Student: The target is ribosome-binding factor A from the Terrabacteria group: MSNIKTERISDALIEQISYIIANEVKNGNIKFVTITDVKVSSDLSYAKVYFTVLDESKINETTKALKEASGFIRHELRDRVDIRQIPELTFVYDESIKHAQKIEDIIDKLHEEGK

The starting binder is a nanobody: ELQLVESGGGLVQAGGSLTVSCAASGFDIGLLIMGWSRQAPGKERELVAGIIFAGFISYADTVKGRFTISRDNAKNTLYLQMNSLKPEDTAMYYCARLRLDIDGPILRPKYWGQGTQVTVSG

The predicted pose of the binder on its target:
Amino acid sequence: MSNIKTERISDALIEQISYIIANEVKNGNIKFVTITDVKVSSDLSYAKVYFTVLDESKINETTKALKEASGFIRHELRDRVDIRQIPELTFVYDESIKHAQKIEDIIDKLHEEGK
Amino acid sequence: ELQLVESGGGLVQAGGSLTVSCAASGFDIGLLIMGWSRQAPGKERELVAGIIFAGFISYADTVKGRFTISRDNAKNTLYLQMNSLKPEDTAMYYCARLRLDIDGPILRPKYWGQGTQVTVSG
Repeated sequence: MSNIKTERISDALIEQISYIIANEVKNGNIKFVTITDVKVSSDLSYAKVYFTVLDESKINETTKALKEASGFIRHELRDRVDIRQIPELTFVYDESIKHAQKIEDIIDKLHEEGK
Repeated sequence: ELQLVESGGGLVQAGGSLTVSCAASGFDIGLLIMGWSRQAPGKERELVAGIIFAGFISYADTVKGRFTISRDNAKNTLYLQMNSLKPEDTAMYYCARLRLDIDGPILRPKYWGQGTQVTVSG
């Protein structure tokens, strides 16, 4: 059973990991990464960080790049979240969006490229 | 902390169009999964549209082809363009930050604004 405290920590981690990836990590192989969920153990020792990418052909290289950056991301989190311990991060591709995309096969896509 | 303020609701005739807006502050919504939900009188809140990134947008079946979600990252603002409105679309519309439920296929609202009322007459 998740509690309110773990959910608040998960939400903070989603936001700050997204910020760090977008603004502090210089590896181009993490472009277009969206953090979809974070599941944190109750003792704060471990967190699964779920992500998706638009281009499925990039899953393996994106996972590798995130794994290589995990130490840097964890270090940056120390100054950005107010928790007793920063969990070890494991990045996991979130297959659920891929399934939802197939169910919604008639969705018209909007191009909101950086205007 | 993220703050969301919806606006643009109002009274509109059936068949008409309306765009609602969501001004966000405190965080860059371009980095988040965002969406719109609605709650009609006496009904449960339902997700009507979600946007993950420019290439993946999802709509509820009841609004497909009539509603368009978009965002302007420079203004940190989310939009819902509603065309061909029906009385059944009458509801309070909420801008929301979403999270995927990894145990299910559905985007779930985790944080939302105060809402803006859309009333479709006729």

How does it sit?

Tutor: Every structure and outcome here is computed from models of the complex rather than measured. Numbering is sequential along each chain. In the binder's CDR3, R97, R99 and K110 form salt bridges with an acidic patch comprising target E7, D11, E15 and D37, while binder L100 and I102 lie against the target's strands. CDR1 touches both these strands and the helix carrying target S18. CDR2 reaches from the strands to the helical region around target I97.

Student: What does R99→Y do in CDR3?

Tutor: It is predicted to be strongly deleterious. Binder R99 forms salt bridges with target E7, D11 and D37 and rests against I14. Tyrosine has no positive charge to offer those carboxylates, which may be why the mutant cannot be placed reliably.

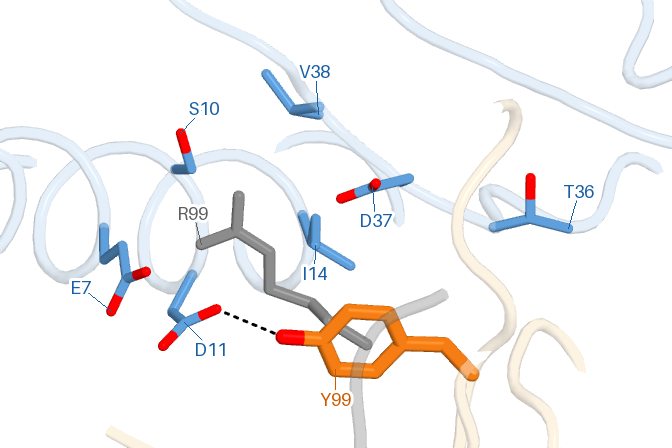
R99→Y is shown near target E7, D11 and D37, with the old side chain gray, the new one orange and target residues blue. The close-ups each come from a single predicted structure, whose polar contacts are dashed; a bond that most other predictions lack is treated as absent in the text.

Student: And its neighbour, L100→E?

Tutor: The modelled interface deteriorates sharply. Binder L100 makes a backbone hydrogen bond with target T36 and lies against T36 and I97. The mutant's position is uncertain, but burying a carboxylate in place of leucine is probably costly.

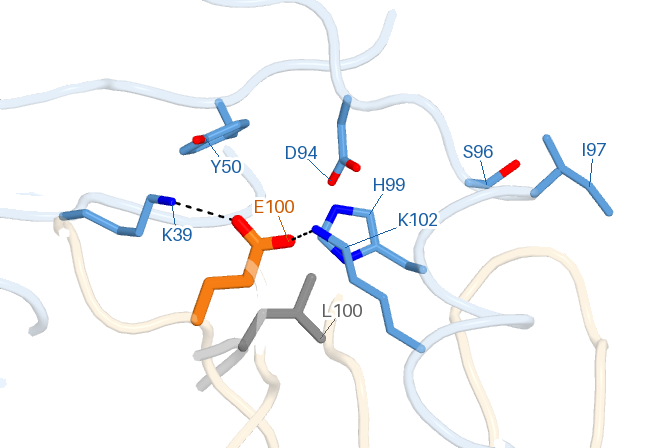
L100→E is shown with target Y50, D94 and I97.

Student: What about F56→T in CDR2?

Tutor: That is expected to reduce affinity greatly. The binder's ring covers target A100 and Q101. Threonine is much shorter and likely cannot span that helical surface, and no dependable binding arrangement emerges.

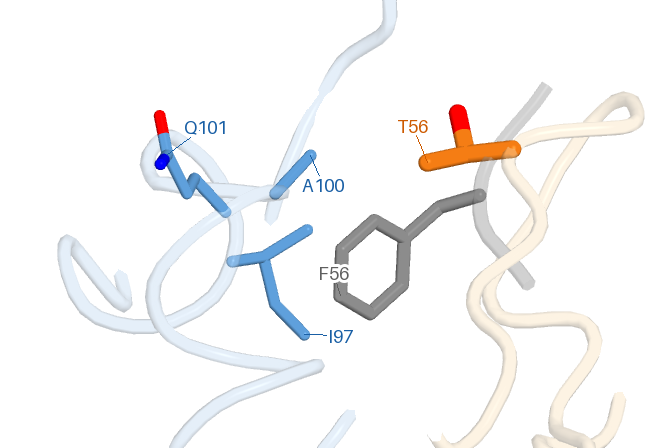
F56→T appears beside target I97, A100 and Q101.

Student: How does R99→M fare?

Tutor: It is predicted to be highly deleterious, with no clear docking. Methionine is long and flexible and might still touch target I14, but it cannot form arginine's salt bridges. Length alone seems insufficient.

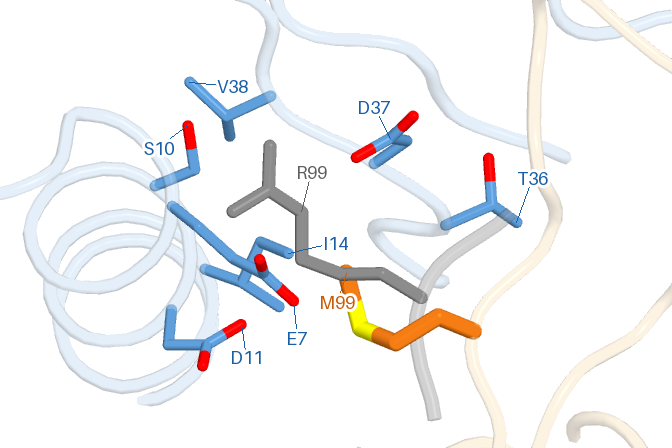
Target E7, D11, I14 and D37 surround R99→M.

Student: And R97→Y, also in CDR3?

Tutor: The modelled interface deteriorates, though less severely. Binder R97 pairs with target D11 and E15, one helical turn apart. Tyrosine gives up that charge pairing, a plausible cause, although its own contacts are too uncertain to describe.

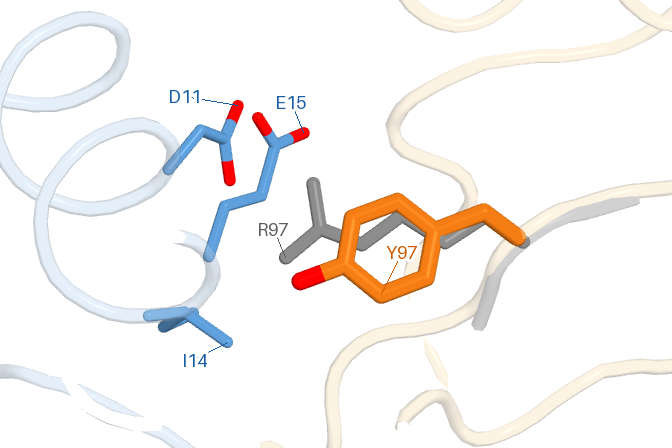
R97→Y is overlaid on the baseline pose beside target D11, I14 and E15.

Student: What happens with A54→T in CDR2?

Tutor: This substitution is expected to reduce affinity. Binder A54 has no consistent target contact, and the mutant has no reliable placement, so the contacts do not explain the result.

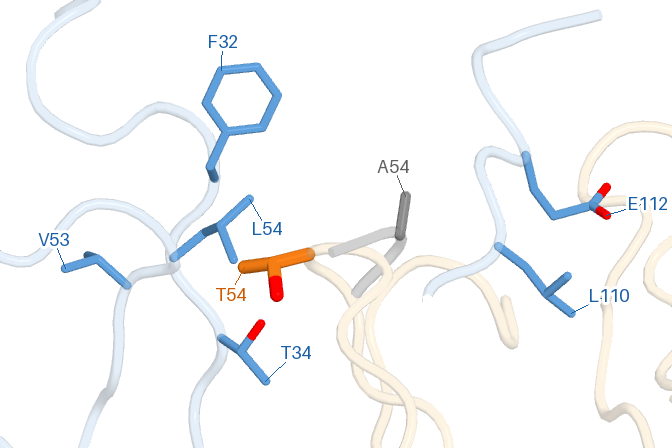
A54→T is laid onto the baseline pose near target F32, T34, V53 and L54.

Student: What does R99→V give?

Tutor: A large deterioration of the modelled interface, with the docking left unresolved. Short, branched valine can neither reach nor complement the target acids that arginine engages. Aromatic, flexible and branched replacements all fare badly, suggesting that the charge matters.

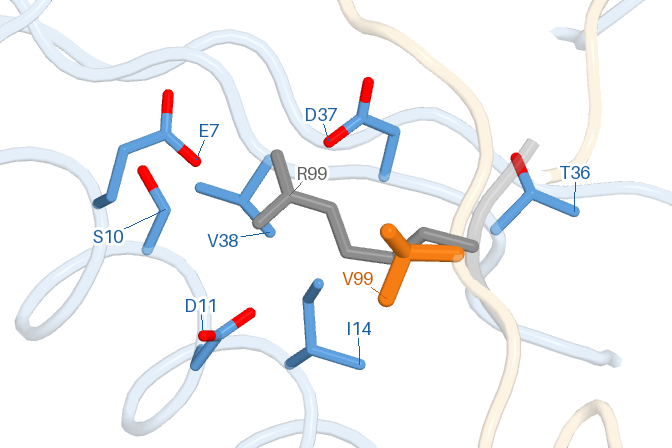
R99→V is superimposed on the baseline pose with target E7, D11 and D37.

Student: And F56→S?

Tutor: It is predicted to be strongly deleterious. Serine offers even less surface than threonine to replace the ring on target A100 and Q101, and the complex is again poorly defined. Both results point to a need for bulk or hydrophobicity.

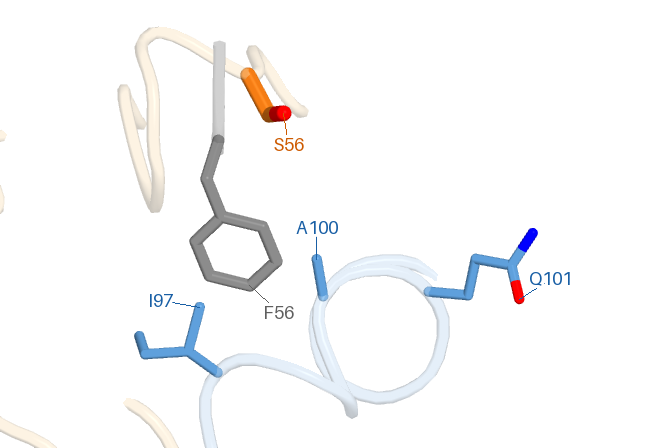
F56→S is drawn with target I97, A100 and Q101.

Student: What about I52→D in CDR2?

Tutor: Affinity is expected to fall steeply. Binder I52 meets target I97, one hydrocarbon side chain against another. Aspartate would presumably have to shed water there without a compensating partner, though its position cannot be trusted.

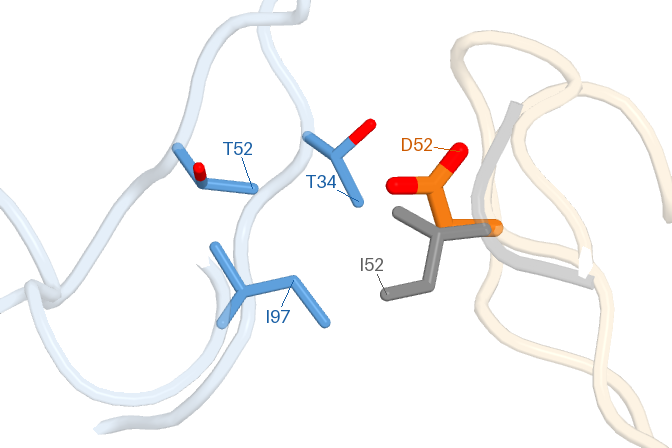
I52→D is overlaid on the baseline pose near target T34, T52 and I97.

Student: And the opposite charge, I52→R?

Tutor: The modelled interface again deteriorates greatly, with no settled orientation. Arginine puts a long, charged group where isoleucine touches target I97, so the trouble seems to go beyond the sign of the charge.

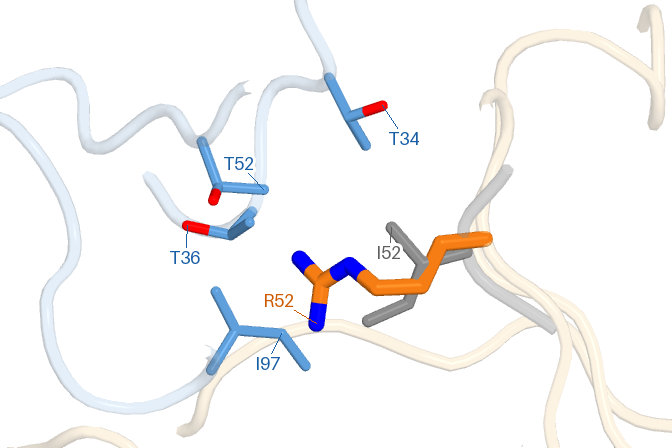
I52→R is laid onto the baseline pose with target T34, T36, T52 and I97.

Student: How about I52→S?

Tutor: That too is predicted to be highly deleterious, and its binding geometry is unclear. Serine is small and uncharged, so the simplest reading of all three substitutions is lost hydrophobic packing against target I97. The starting design remains the baseline.

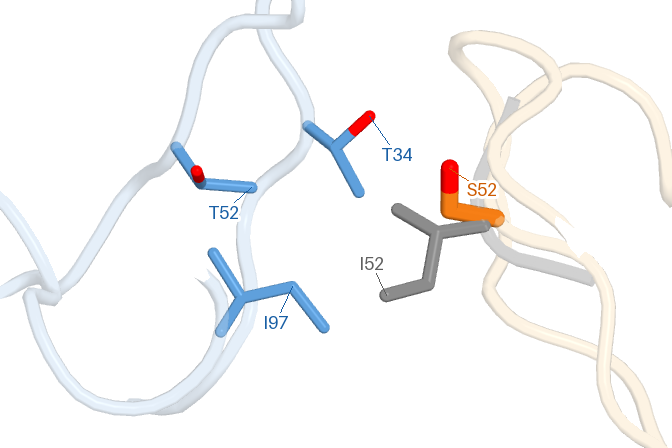
I52→S is superimposed on the baseline pose beside target T34, T52 and I97.

Student: What does I102→V do in CDR3?

Tutor: It is predicted to be beneficial and becomes the baseline. Isoleucine lies against target K39, Y50 and D94. With valine, one carbon smaller, the nanobody shifts: the residue keeps target Y50, gives up K39 and D94, and gains packing and a backbone hydrogen bond with D37. The smaller side chain may let the loop settle closer to that strand.

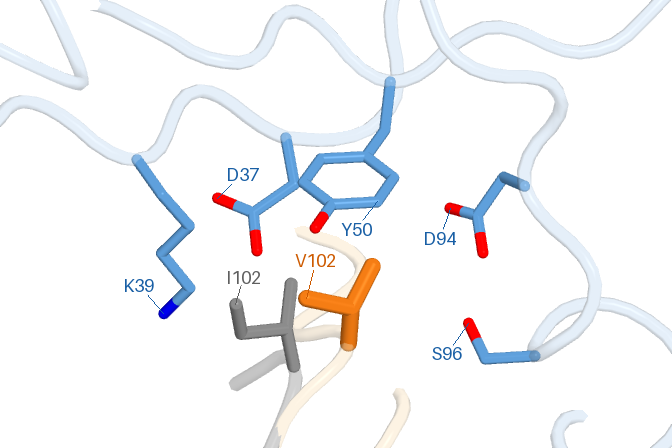
I102→V is shown among target D37, K39, Y50 and D94.

Student: On that baseline, what about L31→A in CDR1?

Tutor: The modelled interface improves, and this substitution is carried forward too. Leucine touches target S18 and A22, whereas alanine keeps S18 and forms a main-chain hydrogen bond with target I35. As the nanobody repositions, binder D28, L32 and K110 gain contacts with target A22, S18 and D11 respectively, while binder L100 loses its packing against target T36. Trimming the side chain plausibly lets the two backbones approach each other.

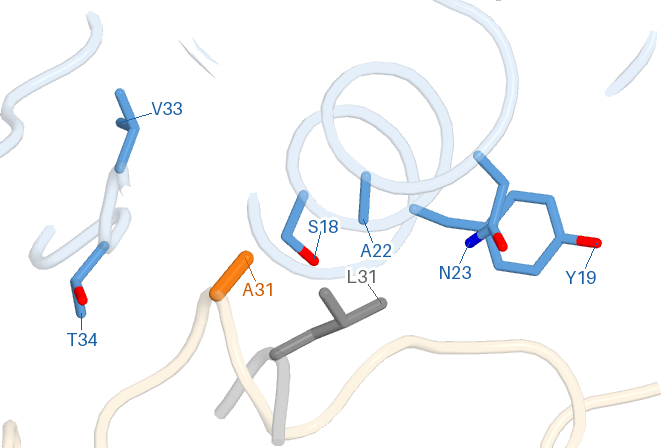
L31→A appears with target S18, Y19, A22 and T34.

Student: And Y59→K in CDR2?

Tutor: It is expected to enhance affinity and joins the baseline. Tyrosine only grazes target I107 and D108, lysine makes no persistent contact, and binder F56 loses its contact with target A100. These changes do not explain the gain. A longer-range attraction to that acidic target helix is conceivable, but speculative.

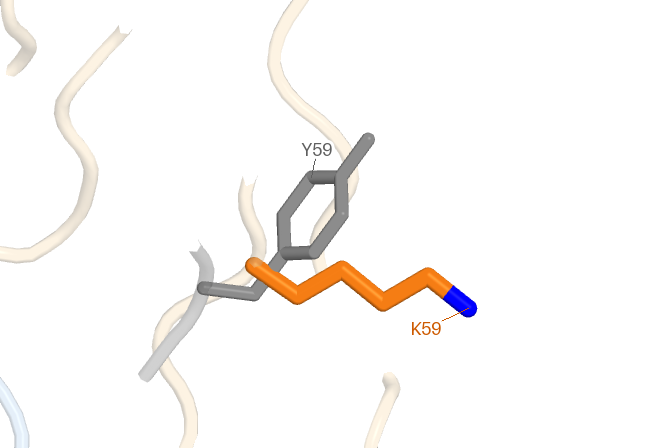
Y59→K is shown with no target residue near enough to draw.

Student: What happens with K110→Y in CDR3?

Tutor: The modelled interface deteriorates sharply. In the baseline, binder K110 rests against target D11 and forms a salt bridge with E15. Tyrosine retains only the D11 contact. The nanobody also moves, so binder R97 loses its bridge to target D11, and binder D28 and A31 lose their packing against target A22 and S18. The lysine's charge may help hold the whole orientation.

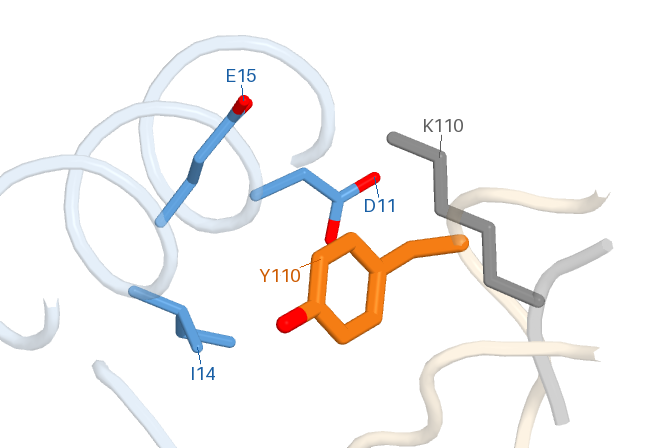
K110→Y is drawn beside target D11, I14 and E15.

Student: And L107→Y in the same loop?

Tutor: It is predicted to be deleterious. Leucine brushes target I103, I106 and I107, while tyrosine makes only glancing contact with target A100 and E104. Leucine may suit those isoleucines better, but such faint contacts are a weak explanation.

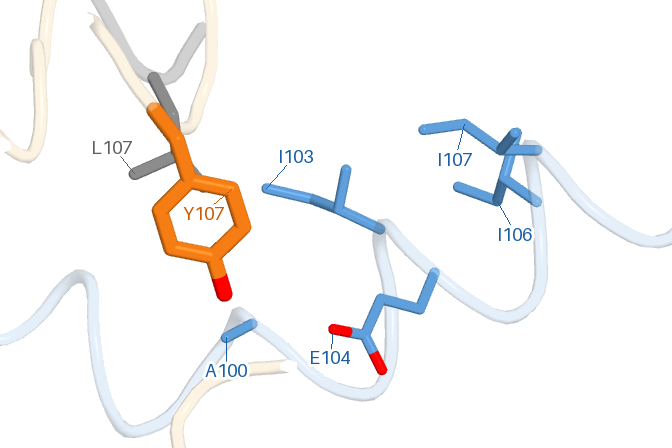
L107→Y appears with target A100, I103, E104, I106 and I107.

Student: What about V102→M?

Tutor: That mutant is expected to reduce affinity greatly, so valine stays. Methionine keeps valine's packing against target D37 and Y50, has a backbone hydrogen bond to D37 and also reaches D94. No lost contact accounts for the result. Since isoleucine also trails valine, extra bulk may be unwelcome here.

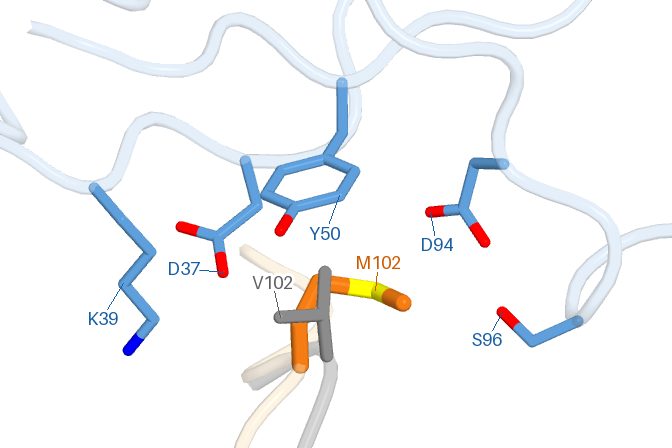
V102→M is shown among target D37, K39, Y50 and D94.

Student: Which design comes out best overall?

Tutor: The one carrying L31→A + Y59→K + I102→V. Its interface is confidently modelled and predicted to be far better than the starting one. Its sequence is: ELQLVESGGGLVQAGGSLTVSCAASGFDIGALIMGWSRQAPGKERELVAGIIFAGFISKADTVKGRFTISRDNAKNTLYLQMNSLKPEDTAMYYCARLRLDVDGPILRPKYWGQGTQVTVSG

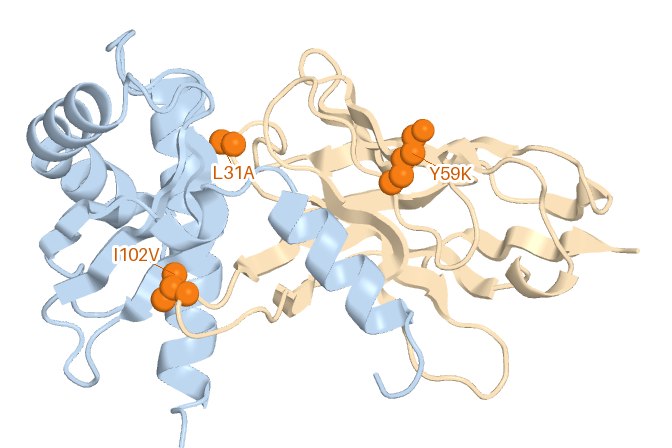
The whole final complex is shown with the target pale blue, the binder pale orange and the side chains changed by L31→A + Y59→K + I102→V as orange spheres.

Student: So what does this target want from a binder?

Tutor: The predictions favor positive side chains facing target E7, D11, E15 and D37, supplied by binder R97, R99 and K110. They also favor hydrophobic residues at binder positions 52 and 100, against target I97. Binder F56 is preferred to small polar residues, although its starting contacts do not persist in the final model, and binder L107 is preferred to tyrosine.

Beside the target strand running from I35 to D37, smaller side chains do better: alanine at binder position 31 and valine at 102, probably because they let the backbone come close. Lysine is favored over tyrosine at binder position 59, for no clear structural reason.

On the binder, the models argue against removing the positive charges at 97, 99 and 110, putting polar or charged residues at 52, placing an acid at 100, swapping alanine for threonine at 54, and adding bulk at 31 or 102.